# Side-chain swaps in a minibinder for a histidine-containing phosphotransfer protein

The target was a histidine-containing phosphotransfer protein from rosids.

Target sequence: MNCYGCTSIPEAMADERDGFPGLHFHPQPIADQGIVNDQFCQIQALKSEEQPDAVVRLIDTYILDVERILSNLKSYIDLPDVDFSKLAVEIYKIEEKSLQIGAEHMKIACANLILACDQKHKDNFCQYLAWMMNEFTKTQSKLEAFAQMERKIIRVRSKVQK

Starting binder: EEEEEEEVRPLFRLIDKFQRRLAKLFMISDEEADKALKKVLKLLDDLDDDDSFEEKLKFFFDAFELMEGFFSPEDIEELRKFRKR

Co-folded model of the target and the binder:
Amino acid sequence: MNCYGCTSIPEAMADERDGFPGLHFHPQPIADQGIVNDQFCQIQALKSEEQPDAVVRLIDTYILDVERILSNLKSYIDLPDVDFSKLAVEIYKIEEKSLQIGAEHMKIACANLILACDQKHKDNFCQYLAWMMNEFTKTQSKLEAFAQMERKIIRVRSKVQK
Amino acid sequence: EEEEEEEVRPLFRLIDKFQRRLAKLFMISDEEADKALKKVLKLLDDLDDDDSFEEKLKFFFDAFELMEGFFSPEDIEELRKFRKR
């Protein structure tokens, strides 16, 4: 047995068949979407002379919060009786935090997981959770690179004043 | 003393523009943007906190040139005027 049966009909090829009328996963180039969206540019306005590290702190908090929530999700899905309402609550937390910081890929991954919760489909949930964990690794790497750059620029600005 | 403060105020505005443009580059899912970001990060790794004002200004010149396609000609020209002061 192999996994091609699980992926033999991509959502794009089977789009209206399984009752997904609100999300037509036709082959949209989701890979063309940046890991962060314009909201990430908008939050740069939170920086001030009093709090030049405001965005760095948002990034640090986001990464820690999502790591904790992902750990909770893995624990909950391993229970004998899976509670999809409890899983959905945790996914909505990730979605809200992703909207706030502009993490577009994480937001998209949340939508897929919420659909799996609505369908109470454990195997699909686990598959999408693995996908979200992969996207989180990429998102974390990009956000941490930004934070590293930002910390150095902040130090340069303080030295230029002198 | 106030004359020196007025001299560096336009530089802080350029640094602010650089930071906002840097955030915009992180939106772009483009191999060229990723290459530019890696080069800027390497420049930032080489920058020393103890570097002189002129050396720090040179860093922003170099970074703007690496990202030239992502900044306006007005921003670049304004930075060049600072270099001549």
């Amino acid at each position: 047995m192999n996994c091609y049966g699980c992926t033999s009909i991509p959502e794009a090829m089977a789009d209206e068949r399984d009752g997904f009328p609100g999300l037509h996963f036709h082959p949209q180039p989701i890979a063309d979407q940046g890991i962060v969206n314009d909201q990430f540019c908008q939050i740069q306005a939170l920086k001030s002379e009093e709090q030049p590290d405001a965005v760095v702190r948002l990034i640090d908090t986001y990464i820690l919060d999502v790591e904790r929530i992902l750990s909770n999700l893995k624990s909950y899905i391993d229970l004998p009786d899976v509670d999809f309402s409890k899983l959905a609550v945790e996914i909505y937390k990730i979605e809200e935090k992703s909207l706030q910081i502009g993490a577009e890929h994480m937001k998209i991954a949340c939508a897929n997981l919420i659909l799996a919760c609505d369908q109470k489909h454990k195997d699909n949930f686990c598959q999408y959770l693995a996908w979200m964990m992969n996207e989180f690794t990429k998102t974390q790497s990009k956000l941490e690179a930004f934070a590293q750059m930002e910390r150095k620029i902040i130090r340069v600005r303080s030295k230029v004043q002198k | 003393e106030e004359e020196e403060e007025e001299e560096v105020r336009p530089l802080f505005r350029l640094i602010d523009k650089f930071q906002r443009r840097l955030a915009k580059l992180f939106m772009i899912s483009d191999e060229e943007a990723d290459k530019a970001l890696k080069k800027v990060l390497k420049l930032l790794d080489d920058l020393d906190d103890d570097d002189s004002f002129e050396e720090k200004l040179k860093f922003f010149f170099d970074a703007f040139e690496l990202m030239e396609g992502f900044f306006s000609p007005e921003d670049i020209e304004e930075l060049r005027k600072f270099r001549k002061r």

All structures and outcomes here were predicted by computer, and none was tested in an experiment.

## Phenylalanine in place of Leu37, glycine in place of Leu41

This variant ranked higher than the starting binder and became the parent. Both leucines had touched target Met149. The new ring reached target Ala145 and Phe146 as well, while glycine gave up Gln148 and only grazed Met149. Broader aromatic packing may have outweighed that loss, but neither swap was tried alone.

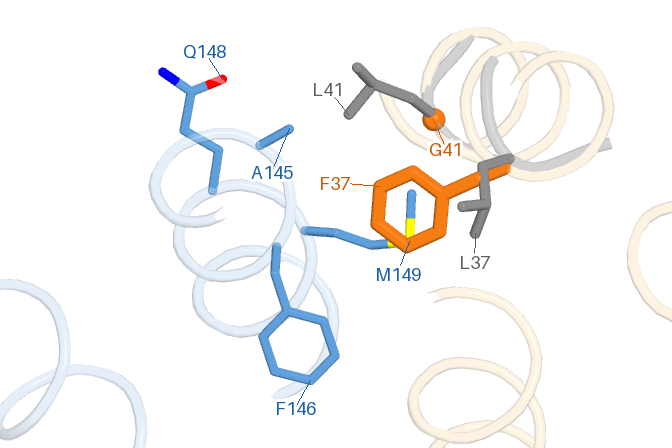
Leu37 to phenylalanine and Leu41 to glycine (old gray, new orange), with target Ala145, Phe146, Gln148 and Met149 in blue. Each close-up shows one of several predicted models, with close polar atoms joined by dashes; some don't hold up in repeat predictions, and the text doesn't count them.

## Methionine in place of Leu44, tyrosine in place of Asp50

The pair ranked lower and was dropped. Methionine kept leucine's contacts with target Met149 and Lys152 and added Ile153, but tyrosine lost aspartate's faint contact with target Lys159. Binder Asp49 also lost its salt bridge to target Arg155, so poorer charge pairing may have been the cost.

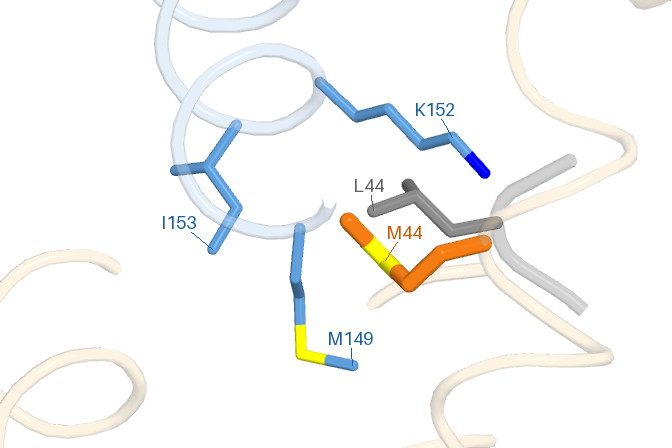
Leu44 to methionine, beside target Met149, Lys152 and Ile153.

## Glycine in place of Ser29

Glycine ranked higher and was carried forward. Serine had brushed target Gly34, whereas glycine brushed Lys142. Binder Met27 gained target Val36, and binder Asp34 formed a salt bridge with target Lys142. Glycine allows unusual backbone angles, so the loop may have let its neighbors settle better.

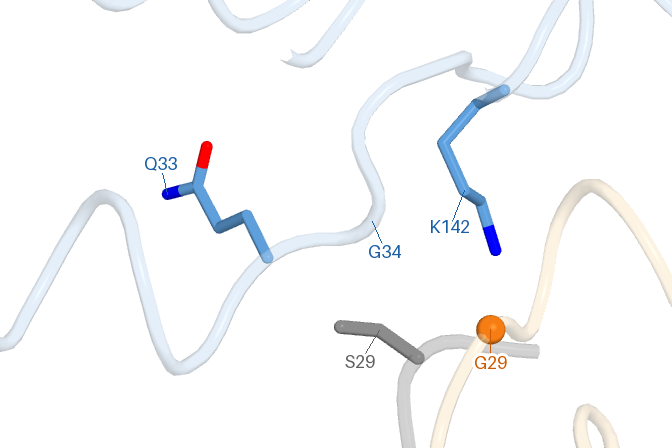
Ser29 to glycine, near target Gln33, Gly34 and Lys142.

## Leucine in place of Phe12

The ranking hardly moved, and Phe12 stayed. Leucine lay against the same target residues, Arg157, Val160 and Gln161, suggesting that this contact did not require an aromatic ring.

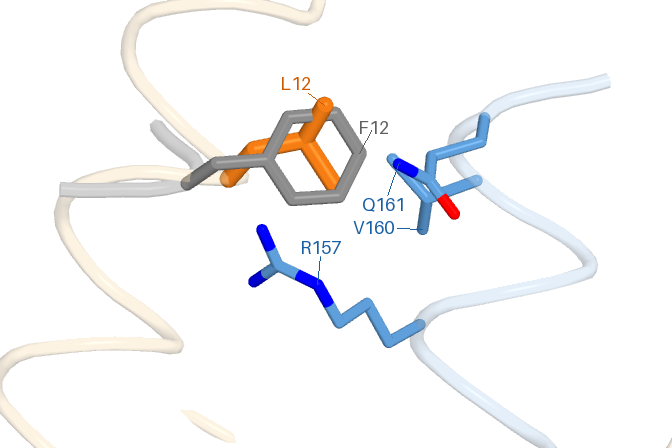
Phe12 to leucine, with target Arg157, Val160 and Gln161.

## Histidine in place of Ile28, glutamine in place of Leu47

Together these ranked lower and were discarded. Position 28 had no lasting target contact either way. Glutamine still met target Val156, but a polar amide plausibly suited that nonpolar side chain less well than leucine had.

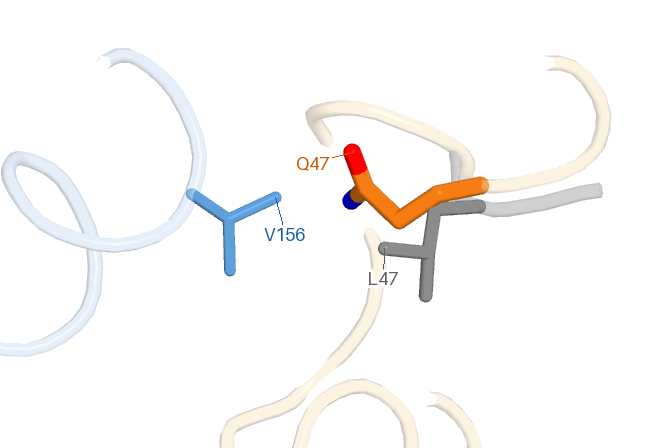
Leu47 to glutamine, beside target Val156.

## Serine in place of Asp30

This variant ranked about level with the parent and was not kept. Neither side chain at this loop position held a contact with the target.

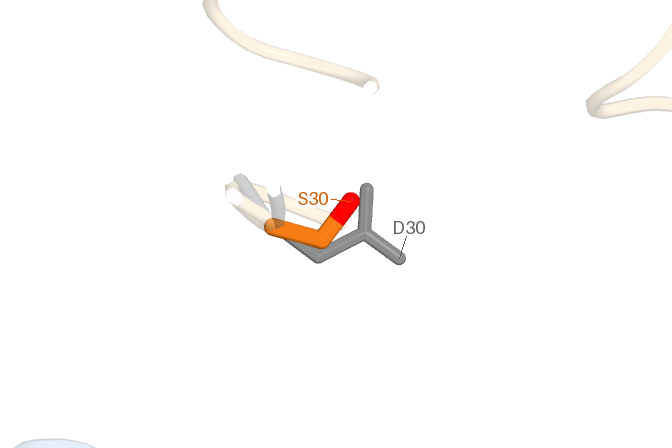
Asp30 to serine, with no target residue close enough to draw.

## Valine in place of Ala23, glutamine in place of Asp45

The rank was essentially unchanged, so the parent stood. Valine retained target Gln44 and Phe146 but lost Phe40, and glutamine gave up the salt bridge to target Lys152. That bridge seemed dispensable, unless other changes compensated.

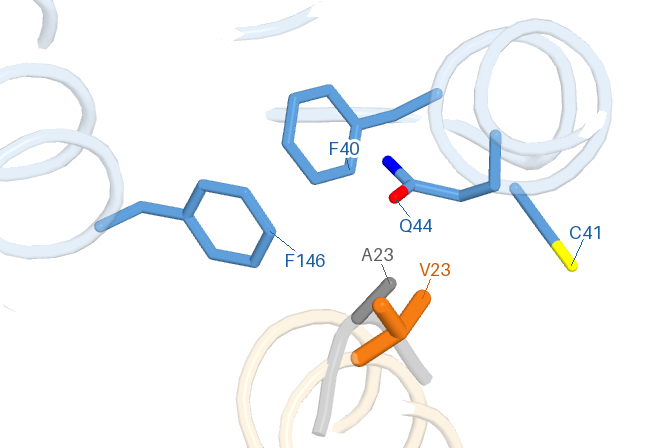
Ala23 to valine, among target Phe40, Cys41, Gln44 and Phe146.

## Tyrosine in place of Phe37, glutamate in place of Leu47

These swaps ranked lower and were set aside. Glutamate gained salt bridges to target Arg155 and Lys159 but put a charge beside Val156, while tyrosine lost target Ala145. Both added polarity at hydrophobic contacts, which may have cost more than the bridges returned.

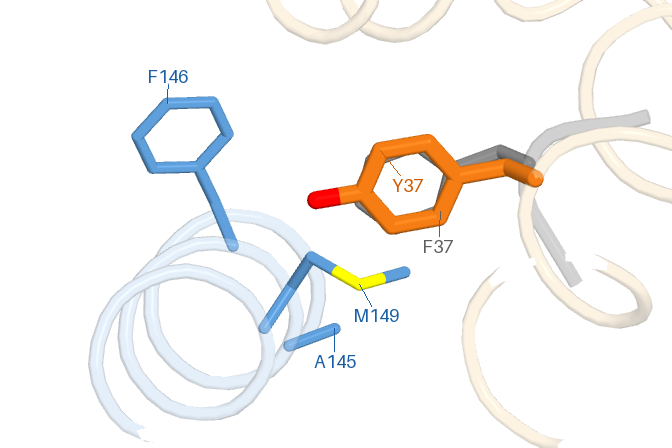
Phe37 to tyrosine, with target Ala145, Phe146 and Met149.

## Methionine in place of Phe26, tyrosine in place of Ile28

Ranking higher, this variant became the parent. Methionine touched the same target residues as the ring had (Val36, Phe40, Lys142, Leu143 and Phe146), and tyrosine found no stable partner. Binder Leu22 gained target Phe146, and binder Lys24 gained target Cys41. Flexible methionine may have helped seat the helix, though the credit could not be divided.

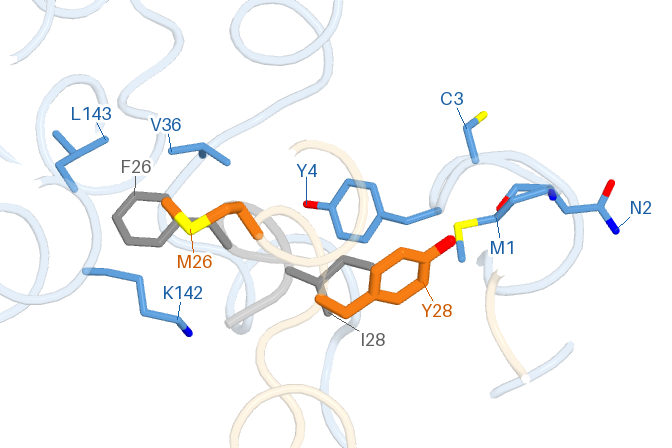
Phe26 to methionine and Ile28 to tyrosine, old binder overlaid on the new pose, with target residues including Val36, Lys142 and Leu143.

## Arginine in place of Leu44, leucine in place of Phe53

This combination ranked far lower and was abandoned. Leu44 had rested on target Met149 and Ile153; arginine instead met the like-charged Lys152, and the binder took a different pose. Position 53 made no consistent target contact before or after, so lost hydrophobic packing at 44 seemed the likelier cause.

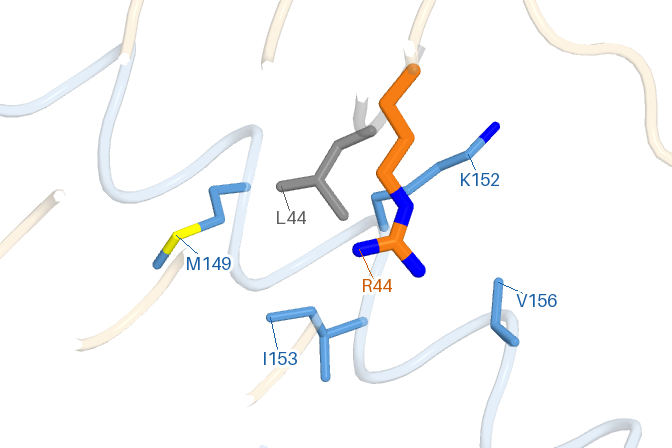
Leu44 to arginine, with target Met149, Lys152, Ile153 and Val156.

## Valine in place of Ala23

On its own, valine ranked much like the parent and was not adopted. It kept alanine's contacts with target Phe40, Gln44 and Phe146 and added Cys41. Binder Lys24 and Met27 both lost that cysteine, perhaps cancelling the gain.

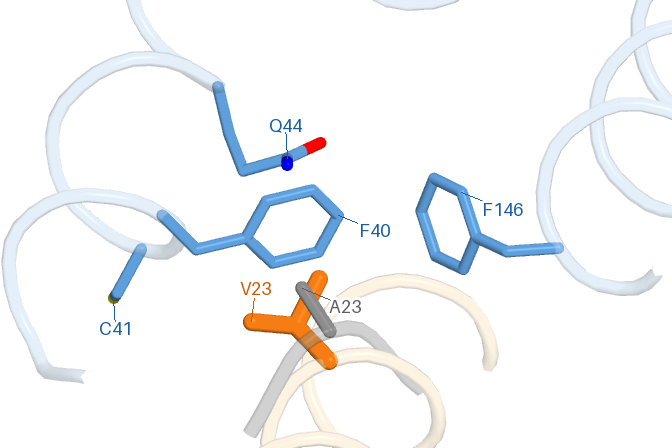
Ala23 to valine, beside target Phe40, Cys41, Gln44 and Phe146.

## Threonine in place of Ala23, tryptophan in place of Leu44

The variant ranked lower, leaving the parent unchanged. Threonine traded target Phe146 for Cys41. Tryptophan kept target Met149 and Ile153 and added Lys152 and hydrogen bonds, while binder Asp49 lost a salt bridge to that lysine. Bulk at 44 or polarity at 23 may have offset the extra contacts.

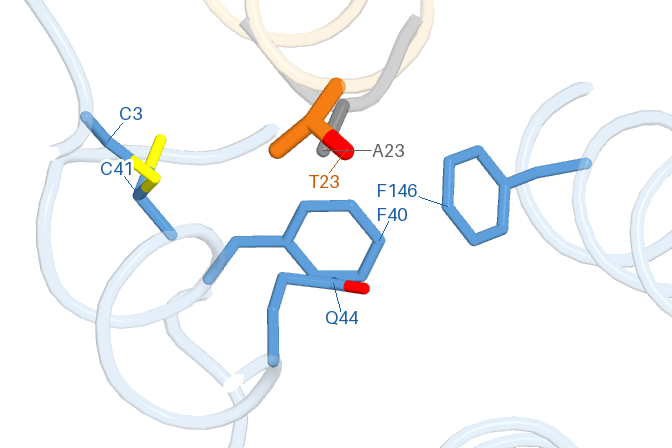
Ala23 to threonine, with target Cys3, Phe40, Cys41, Gln44 and Phe146.

## Serine in place of Asp30, on a later parent

This time serine ranked higher and was kept. Position 30 still lacked a stable target contact, and the only gain, a backbone hydrogen bond between binder Leu44 and target Lys152, did not clearly explain the result. The swap's value apparently depended on its parent.

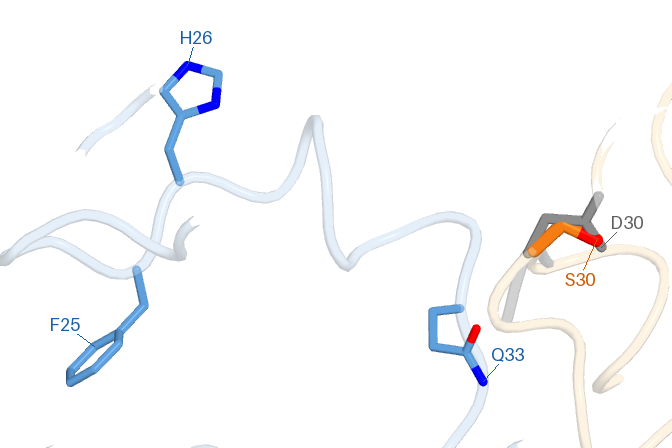
Asp30 to serine, near target Phe25, His26 and Gln33.

## Lysine in place of Arg20

Lysine left the rank about where it was, and arginine remained. The swap preserved the positive charge, and neither residue engaged the target consistently.

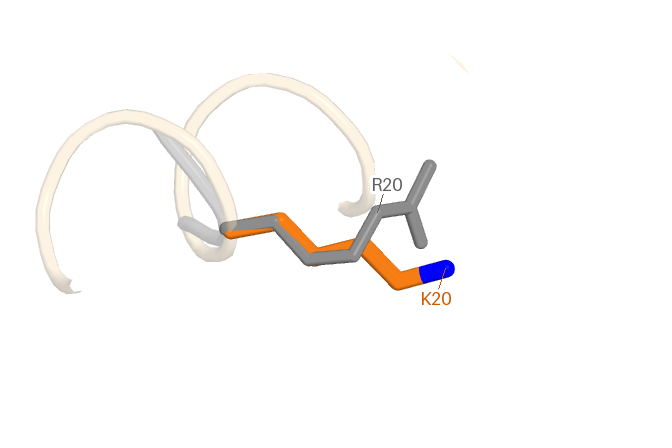
Arg20 to lysine, with no target residue in drawing range.

## Valine in place of Leu47, glutamate in place of Lys81

The pair ranked far lower and was rejected. Leucine had lain against target Val156 and made a backbone hydrogen bond to Lys152; valine held neither, and the pose shifted. Position 81 stayed out of the interface, pointing tentatively to valine's shorter reach.

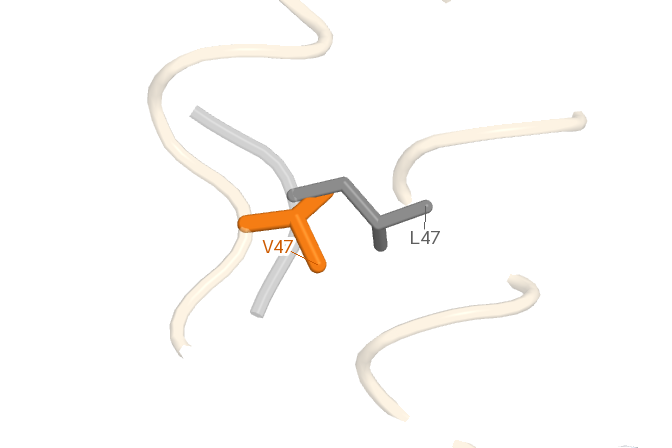
Leu47 to valine, old binder overlaid on the new pose, with no target residue near enough to show.

## Phenylalanine in place of Arg85

No real change in rank followed, and the swap was dropped. The binder's terminal residue had no lasting target contact in either form.

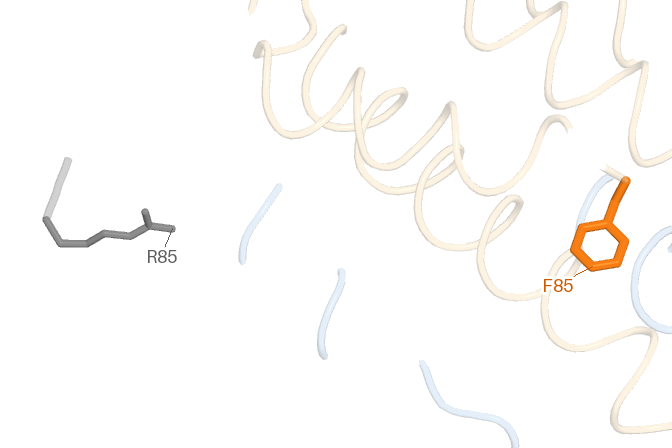
Arg85 to phenylalanine, old binder overlaid on the new pose, with no target residue in range.

## Tyrosine in place of Leu22

Tyrosine ranked roughly even with leucine, which stayed. Both touched target Phe146 and Met149, but binder Phe37 now lost those two partners while the first helix gained contacts. The ring seemed merely to redistribute the packing.

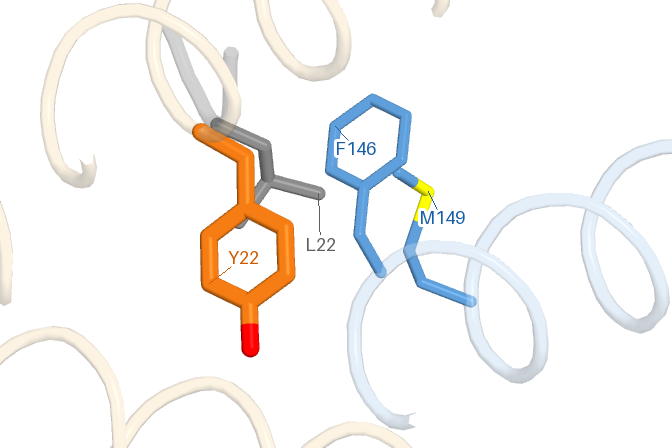
Leu22 to tyrosine, beside target Phe146 and Met149.

## Glutamate in place of Leu22

Glutamate ranked far lower and was discarded. It still reached target Phe146 and Met149, but brought a negative charge onto that nonpolar surface, close to target Glu150. Since tyrosine had been tolerated, charge burial and repulsion were the likely problems.

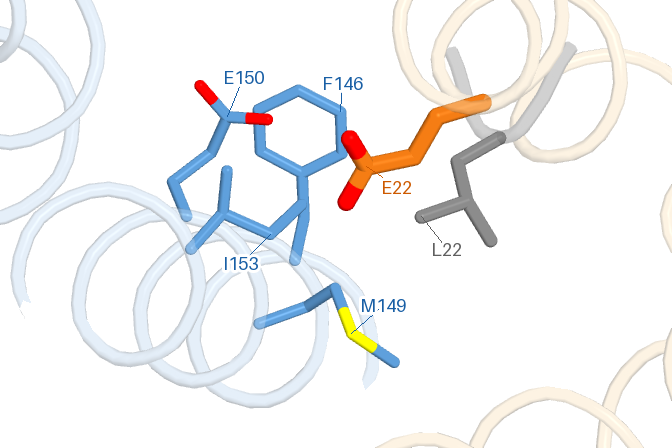
Leu22 to glutamate, with target Phe146, Met149, Glu150 and Ile153.

## The resulting design

The best design carried Phe37, Gly41, Gly29, Met26, Tyr28 and Ser30. It ranked far higher than the start, and its interface was predicted with confidence.

Final binder: EEEEEEEVRPLFRLIDKFQRRLAKLMMYGSEEADKAFKKVGKLLDDLDDDDSFEEKLKFFFDAFELMEGFFSPEDIEELRKFRKR

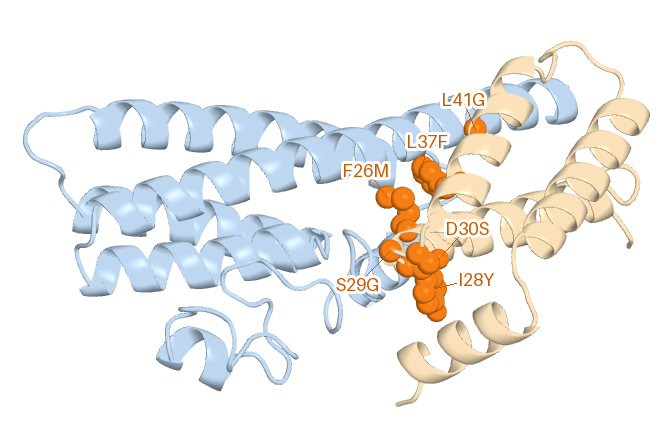
The final complex, target pale blue and binder pale orange, with changed side chains as orange spheres.

## What the predictions favored

The predictions favored hydrophobic side chains along the target helix from Lys142 to Val160. Binder Leu22, Met26 and Phe37 gathered around target Phe146, binder Leu44 covered target Met149 and Ile153, and binder Leu47 met target Val156. Phenylalanine or leucine served at binder position 12, and alanine or valine at 23. Glycine at 29 and, in the later parent, serine at 30 suited the first loop.

Polar pairs flanked this strip: binder Asp16, Asp34, Asp49 and Asp50 bridged to target Arg157, Lys142, Arg155 and Lys159, respectively, and binder Gln19 hydrogen-bonded to target Glu150. None was swapped alone.

The clearest thing to avoid was negative charge at binder position 22. Every variant replacing Leu44 or Leu47 also ranked lower, though always alongside a second swap, so the predictions favored keeping leucine at both, even when a replacement offered more contacts.